# Minibinder design against an AB hydrolase-1 domain-containing protein

A phenylalanine sits amid the hydrophobic side chains of this helical site, with several arginines nearby. The target is an AB hydrolase-1 domain-containing protein from Pseudomonadota, and the binder is an 83-residue helical minibinder.

Target sequence: MKPPSKRLWALEVPRGAFGLASLAFAGATLAQGPRGDGRPVLLLPGLFNGDRSNMFLRRYLVSLGYRAEGWGLGRNFGARAIGAEGDRLIDRVRALHDETGERVTLVGVSLGGIMARFVAHQAPDLVREVITISSPFAGSPRATNVWRAFEALTGERIDAPEVIARSALIAQPLPVPTSAIWSRSDGLVNGMICHDGDGRAVEVRSSHLGVQVRPQVLLAVAQVLGGVA

Starting binder: SLFELIKKLLQEGSSDPTADFAIAAIEYGIYVSIADLIEASREDDEDEDEEEVEEFEEEQKKVDKIFEKKLDKWFEEVVFPNR

The two are predicted to dock like this:
Amino acid sequence: MKPPSKRLWALEVPRGAFGLASLAFAGATLAQGPRGDGRPVLLLPGLFNGDRSNMFLRRYLVSLGYRAEGWGLGRNFGARAIGAEGDRLIDRVRALHDETGERVTLVGVSLGGIMARFVAHQAPDLVREVITISSPFAGSPRATNVWRAFEALTGERIDAPEVIARSALIAQPLPVPTSAIWSRSDGLVNGMICHDGDGRAVEVRSSHLGVQVRPQVLLAVAQVLGGVA
Amino acid sequence: SLFELIKKLLQEGSSDPTADFAIAAIEYGIYVSIADLIEASREDDEDEDEEEVEEFEEEQKKVDKIFEKKLDKWFEEVVFPNR
């Protein structure tokens, strides 16, 4: 699987900026989101991003009536953020599960969705469902324009045996319901490796940068949560 | 400072709720981009002043809270005006 074209890559910043600007005019679209039921939703940011990157999505889900929280682990630098065995992320999910008495819905953007899938495999009794957004879990990291940035920021190599083994595990069918939100026009990650035949796939039109503030994506997340996507 | 500028800009508004939010979103997006670059340059410099890092983080929280209020107001008044 090839990475996105250089043309799509070059359009990432202007498309991301347009997506952000369009949010202000998306009131009618966002109003269609089904009401929430107070259930816990944990938002996992993408590579380099922290909870600030998910502020729009979090506040939207809260406005709908969900208990949406950021992961609280700082910037996502891979294992440095979540622990070598993902233990800090699993502990965060357990804490929310124990506080609410409910299994937690995990919503992850890009690398955050890969991490959500990891948690669902390791601790399925804590997880209600996984929603991934532009998360390249179903193919080679070489089908992205960002795998070198991943290596630089996390200190992990995509060719390392333990990384390959972990990626293979993460790609296995989940033991909990899953929905994959993906875009064929994503300029950093080949959209075809962001979904598979397991669970639901919801196609949107978006750049990779700013995907979590795109109105269509915010609505898609709300629809999945409400059972209508 | 960056923080004083962005706080002033976010507190300035428009009477049109859509315009007010759109302007605030752009200002906040620019602010976040600049703040991220500052943090990235500091992480390459191992001689960090812990007090300066704490003050930077506290100011970021203040800016985030101001924008979050605008975002919540927009959801409440524009997206879900009857809730």

All structures here are computed, so every binding effect is a prediction, not a measurement.

That phenylalanine, target F56, initially meets binder F21 on helix 2 and binder F67 and L71 on helix 3. Changes always refer to the binder, and each trial is built on and compared with the parent, the best design so far.

## Helix 3 over target M55 and F56

Trial 1 is D36N+L71I. Binder D36 on helix 2 forms a salt bridge with target R75, and L71 rests on target M55, F56 and R59. In the models, the pair appears to boost binding. N36 hydrogen-bonds to R75, I71 keeps the same partners, and helix 2 gains contact with target L20 and A21, though binder F67 leaves F56. The binder may settle more snugly, but neither change can be credited alone. Both carry forward.

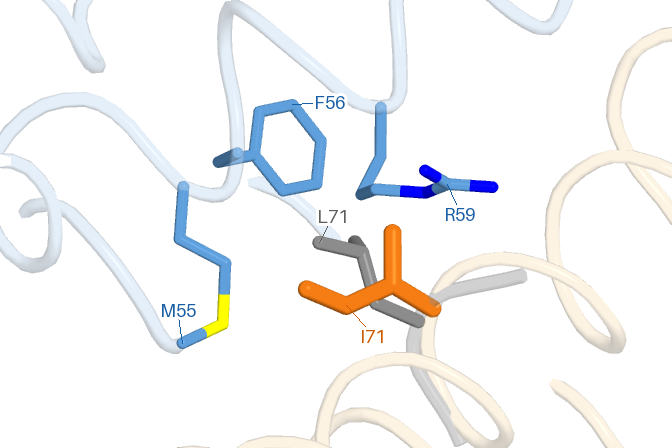
L71I with target M55, F56 and R59, showing the old side chain in gray, the new one in orange and target residues in blue. In every panel, a dashed line is a polar contact in that particular model; the text counts only contacts that most of the models share.

Trial 2 is D64N+F75M. Binder D64 pairs with target R52 and touches M55, while F75 spans target L30, F56, R59, Y60 and S63. The predicted bottom line: binding is essentially unaffected, so the parent stays. N64 loses the salt bridge, and M75 reaches only F56 and Y60. New contacts from binder N36 to target F48 and R52 may compensate.

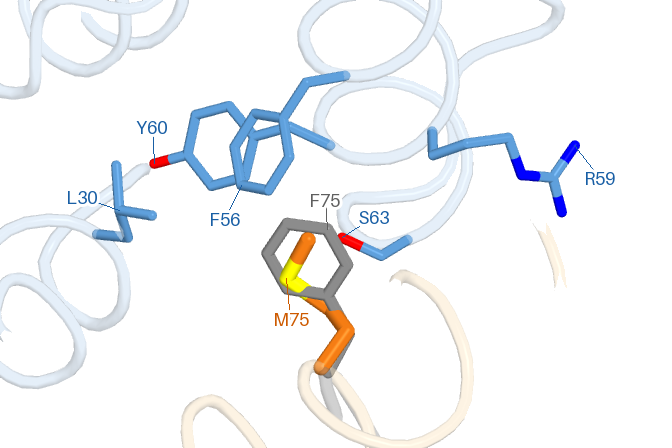
F75M with target L30, F56, R59, Y60 and S63.

## Helix 2 along the target's hydrophobic strip

Trial 3 is T18I+V32L. Binder T18 touches target A24, and V32 lies against target R52. Computationally, the pair is predicted to strengthen binding. I18 now reaches target F25 as well as A24, and L32 stays on R52. Replacing threonine's hydroxyl with hydrocarbon plausibly suits this nonpolar surface, although leucine may also contribute. This variant becomes the parent.

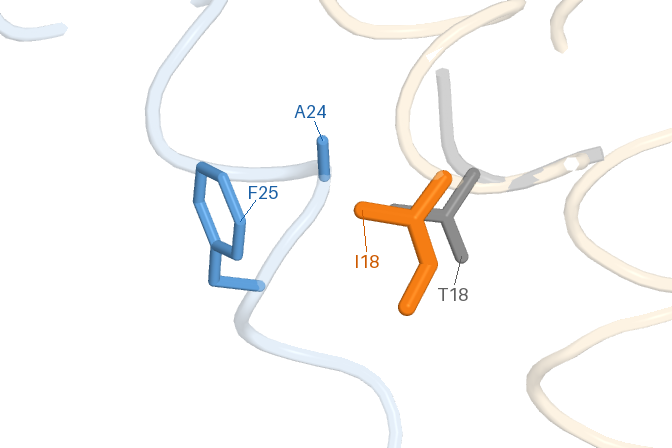
T18I with target A24 and F25.

Trial 4 is L2I+A25M. Binder L2 on helix 1 has no lasting target contact, and A25 sits against target L20 and A21. In this variant, the modeled interaction is weakened, and the changes are dropped. I2 stays off the interface, while M25 trades A21 for target L23 and F56. Methionine may be too long for a spot where the helices approach closely.

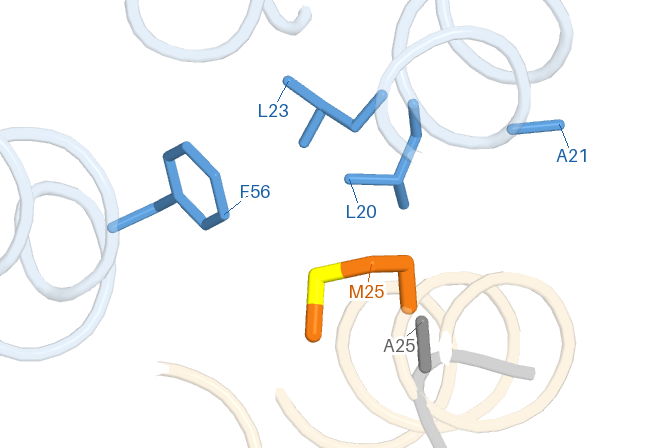
A25M with target L20, A21, L23 and F56.

## The binder's tail and the edge near target R75

Trial 5 is F75L+F80H. Binder F75 covers the patch around target F56 and Y60, and F80, in the tail loop, meets target A31, S63 and L64. The variant's predicted binding parallels that of the parent, which is retained. L75 keeps target R59, Y60 and S63, while H80 holds only S63, adding a hydrogen bond that may offset the lost packing.

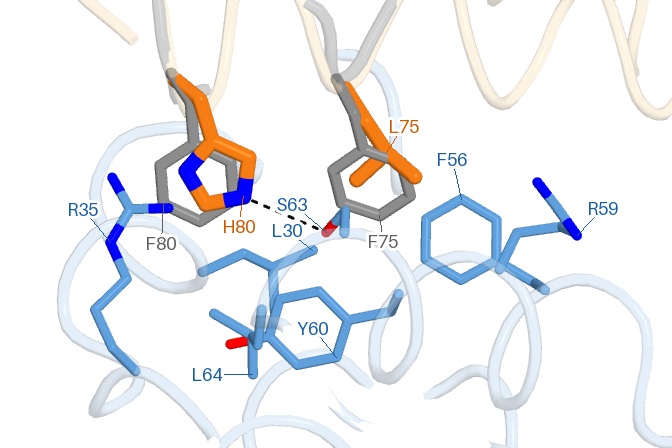
F75L+F80H with target L30, R35, F56, R59, Y60, S63 and L64.

Trial 6 is E4K+A40D. Neither binder E4 on helix 1 nor A40 on helix 2 consistently touches the target. With these changes, binding is expected to weaken, so neither is kept. K4 remains unengaged, D40 only grazes target R75, and binder Y28 gains target M55. These contacts do not explain the decline.

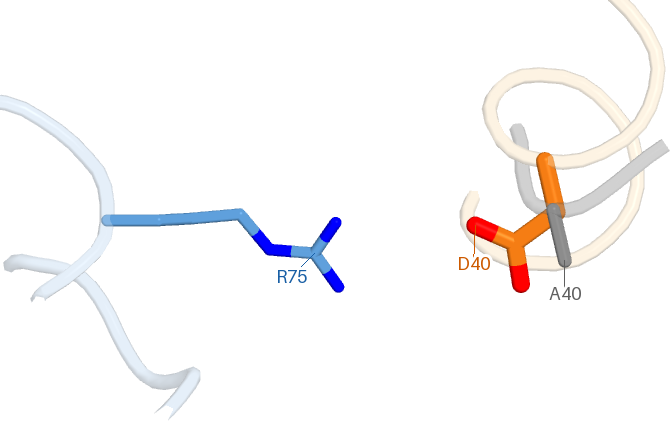
A40D with target R75.

## Around target L20, R52 and M55

Trial 7 is F67D+E68D, both on helix 3. Binder F67 lies on target L20 and M55, while E68 touches target M55 and R59 and pairs with R58. The changes appear to compromise predicted binding severely and are discarded. The binder can no longer be placed reliably. Likely liabilities are a charge against nonpolar side chains at 67 and a shorter reach at 68.

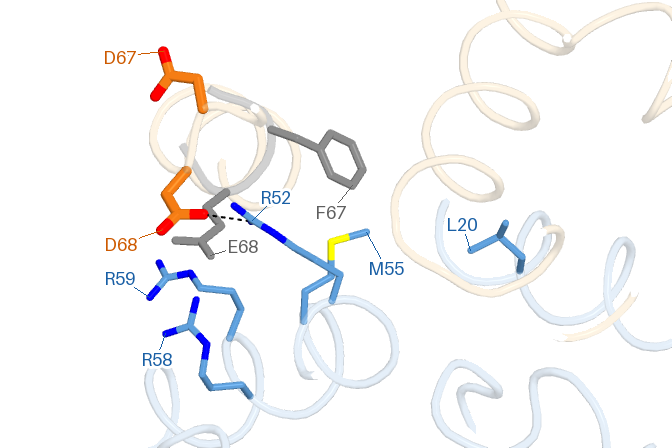
F67D+E68D with target L20, R52, M55, R58 and R59.

Trial 8 is A22V+Y28E, both on helix 2. Binder A22 brushes target A21 and A24, and Y28 lightly contacts target L20, R52 and M55. The bottom line is much poorer predicted binding, and the parent stays. V22 meets L20 and A21, E28 forms a salt bridge with R52, and helix 1 gains contacts. However, binder I18 loses target F25, and binder F21 loses target L23 and A24. The binder seems to shift, at a cost the new contacts do not repay.

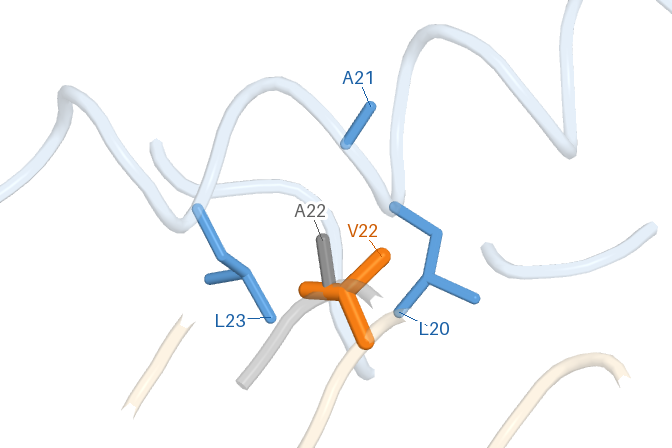
A22V with target L20, A21 and L23, with the old binder laid onto the new pose.

## Helix 3 near target R59 and Y60, and its flanks

Trial 9 is F67Q+F75E. Binder F67 contacts target L20 and M55, and F75 contacts target L30, F56, R59, Y60 and S63. The pair is predicted to weaken binding greatly and is not kept. No dependable binding mode emerges, probably because polar side chains replace both rings on a largely hydrophobic face.

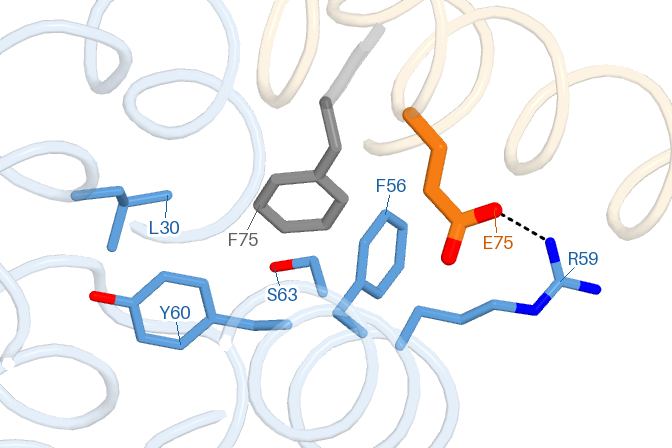
F75E with target L30, F56, R59, Y60 and S63.

Trial 10 is L32Y+F80Q. Binder L32 leans on target R52, and F80 on target A31, S63 and L64. In this variant, the modeled interaction is roughly preserved, and the parent stands. Y32 keeps R52, adds target S53 and hydrogen-bonds to target N49, while Q80 merely skims target R35. Gains on helix 2 may balance losses at the tail.

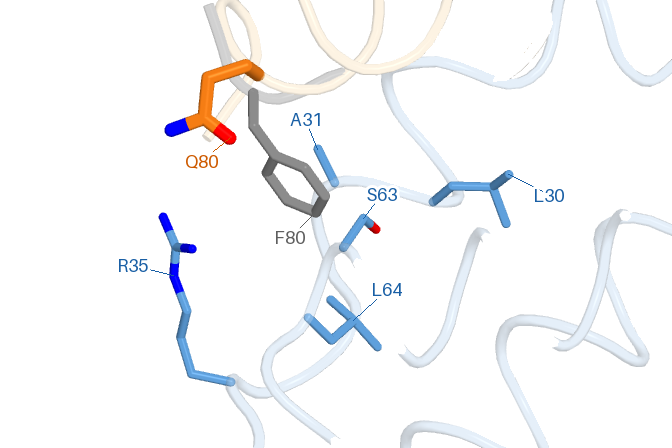
F80Q with target L30, A31, R35, S63 and L64.

Trial 11 is F75L+E76R. Binder F75 occupies the patch around target F56 and Y60, while its neighbor E76 has no regular target partner. Predicted binding about matches the parent's, so neither change advances. L75 again keeps target R59, Y60 and S63, R76 finds no partner, and binder F80 picks up Y60. Together with trial 5, this suggests that leucine supplies enough nonpolar surface here.

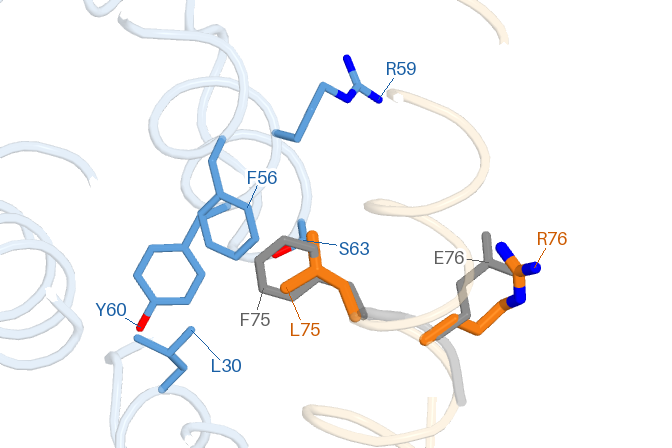
F75L+E76R with target L30, F56, R59, Y60 and S63.

Trial 12 is I71K+F75T. Binder I71 sits on target M55, F56 and R59, next to F75 on the F56 and Y60 patch. With both changes applied, binding is expected to weaken sharply, and the parent remains. The binder's placement becomes uncertain. Burying lysine's charge is probably costly, and threonine may be too small and polar to replace the ring.

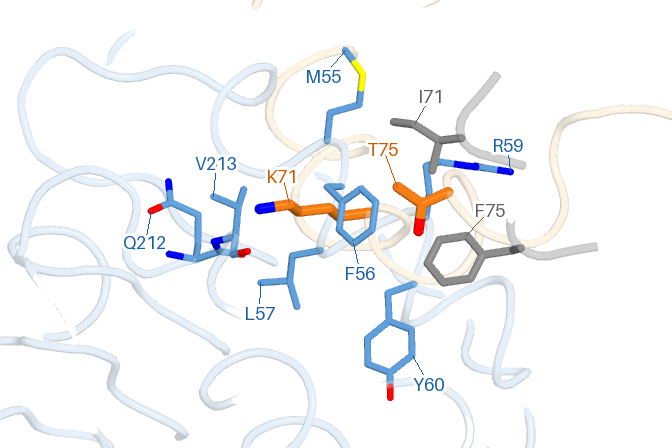
I71K+F75T laid onto the parent's pose, with target residues including M55, F56, R59 and Y60.

Trial 13 is D72K+F75W. Binder D72 forms a salt bridge with target R59, which F75 also touches along with target L30, F56, Y60 and S63. In the models, the pair appears to compromise binding badly and is set aside. There is no trustworthy pose to inspect. Lysine may repel R59 and tryptophan may be too bulky, but their effects cannot be separated.

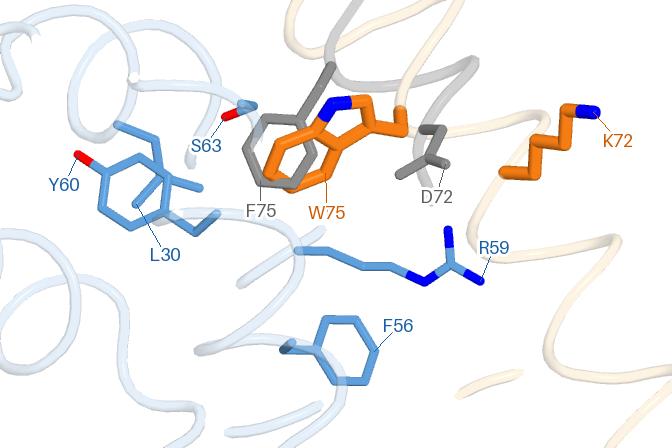
D72K+F75W with target L30, F56, R59, Y60 and S63.

## The aromatic contacts and the arginine rim

Trial 14 is Y28H+W74Y. Binder Y28 grazes target L20, R52 and M55. Binder W74 nestles among target L23, A24, G27, L30 and F56 and hydrogen-bonds to the A24 backbone. The predicted bottom line is poorer binding, so the parent holds. H28 only brushes M55. Y74 hydrogen-bonds to the backbone of L23, A24 and G27, but its packing shrinks to A24 and F56. Binder E39 also loses its salt bridge to target R75. The added hydrogen bonds may not replace tryptophan's broad surface.

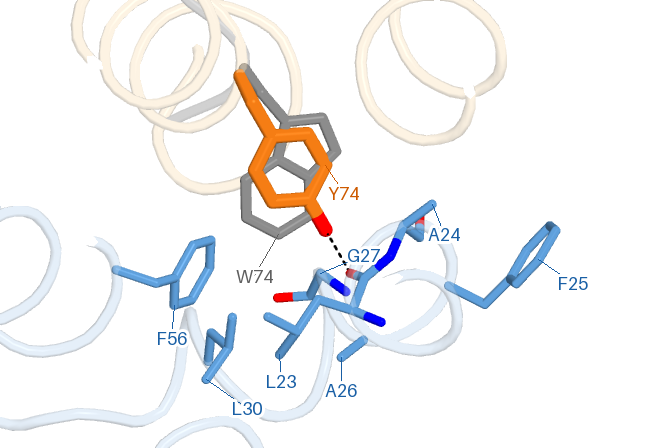
W74Y with target residues including L23, A24, G27, L30 and F56.

Trial 15 is L32V+F75M. Binder L32 touches target R52, and F75 spans target L30, F56, R59, Y60 and S63. The pair is computed to weaken binding and is dropped. V32 still meets R52, M75 loses L30 and R59, and binder D64 loses its packing against R52. F75M is tolerated in trial 2, which hints that the return to valine matters, though the backgrounds differ.

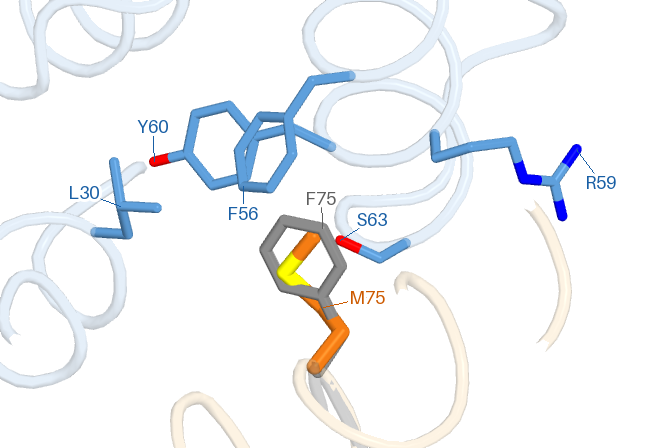
F75M beside target L30, F56, R59, Y60 and S63.

Trial 16 is E39Q+Q60Y. Binder E39 on helix 2 pairs with target R75, and binder Q60 on helix 3 just reaches target R52. In this variant, the modeled interaction is greatly weakened, and neither change is kept. Q39 has no stable partner, and the new tyrosine lies against R52 as binder L32 loses it. Either the missing salt bridge or crowding at R52 could be responsible.

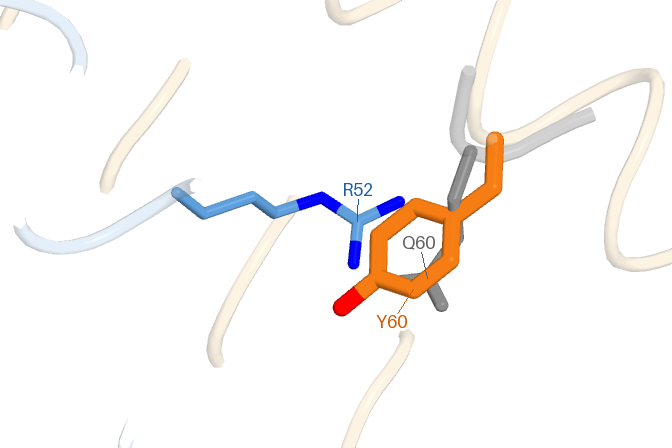
Binder Q60Y with target R52.

## The whole interface

The best design comes from trial 3 and carries T18I+V32L+D36N+L71I. It is predicted to bind far better than the starting design, with a confidently modeled interface.

Final binder: SLFELIKKLLQEGSSDPIADFAIAAIEYGIYLSIANLIEASREDDEDEDEEEVEEFEEEQKKVDKIFEKKIDKWFEEVVFPNR

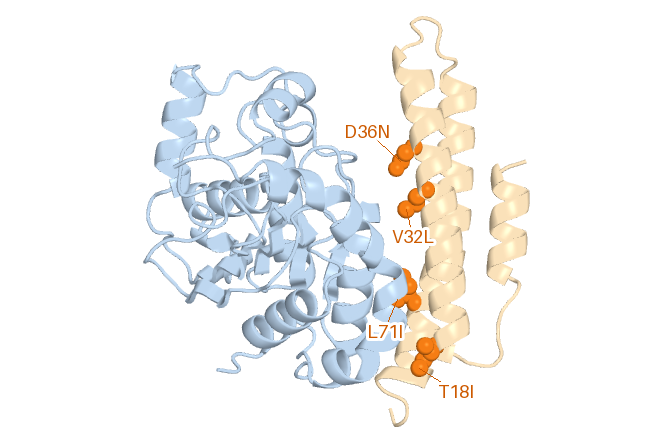
The final complex, with the target in pale blue, the binder in pale orange and side chains that differ from the start as orange spheres.

The predictions favor a continuous hydrophobic face over target L20 to A31, M55 and F56. Binder I18, F21, A25 and I26 supply it from helix 2, and F67, I71, W74, F75 and V79 from helix 3. Because changes come in pairs, individual preferences are inferences. Position 25 seems to suit a small side chain, 74 a broad ring, and 75 phenylalanine or leucine, while 80 appears more tolerant.

Around that face, the models favor acids opposite the target's arginines: binder E39 with R75, D64 with R52, E68 with R58 and D72 with R59. Of these, D64 looks replaceable. Leucine or tyrosine at binder 32 suits target R52, and neutral asparagine serves at binder 36.

The predictions argue against charged or polar side chains at binder 67, 71 and 75, a positive charge facing target R59, and extra bulk at binder 22 or 25. They also disfavor new polar contacts gained at the expense of packing in the hydrophobic center.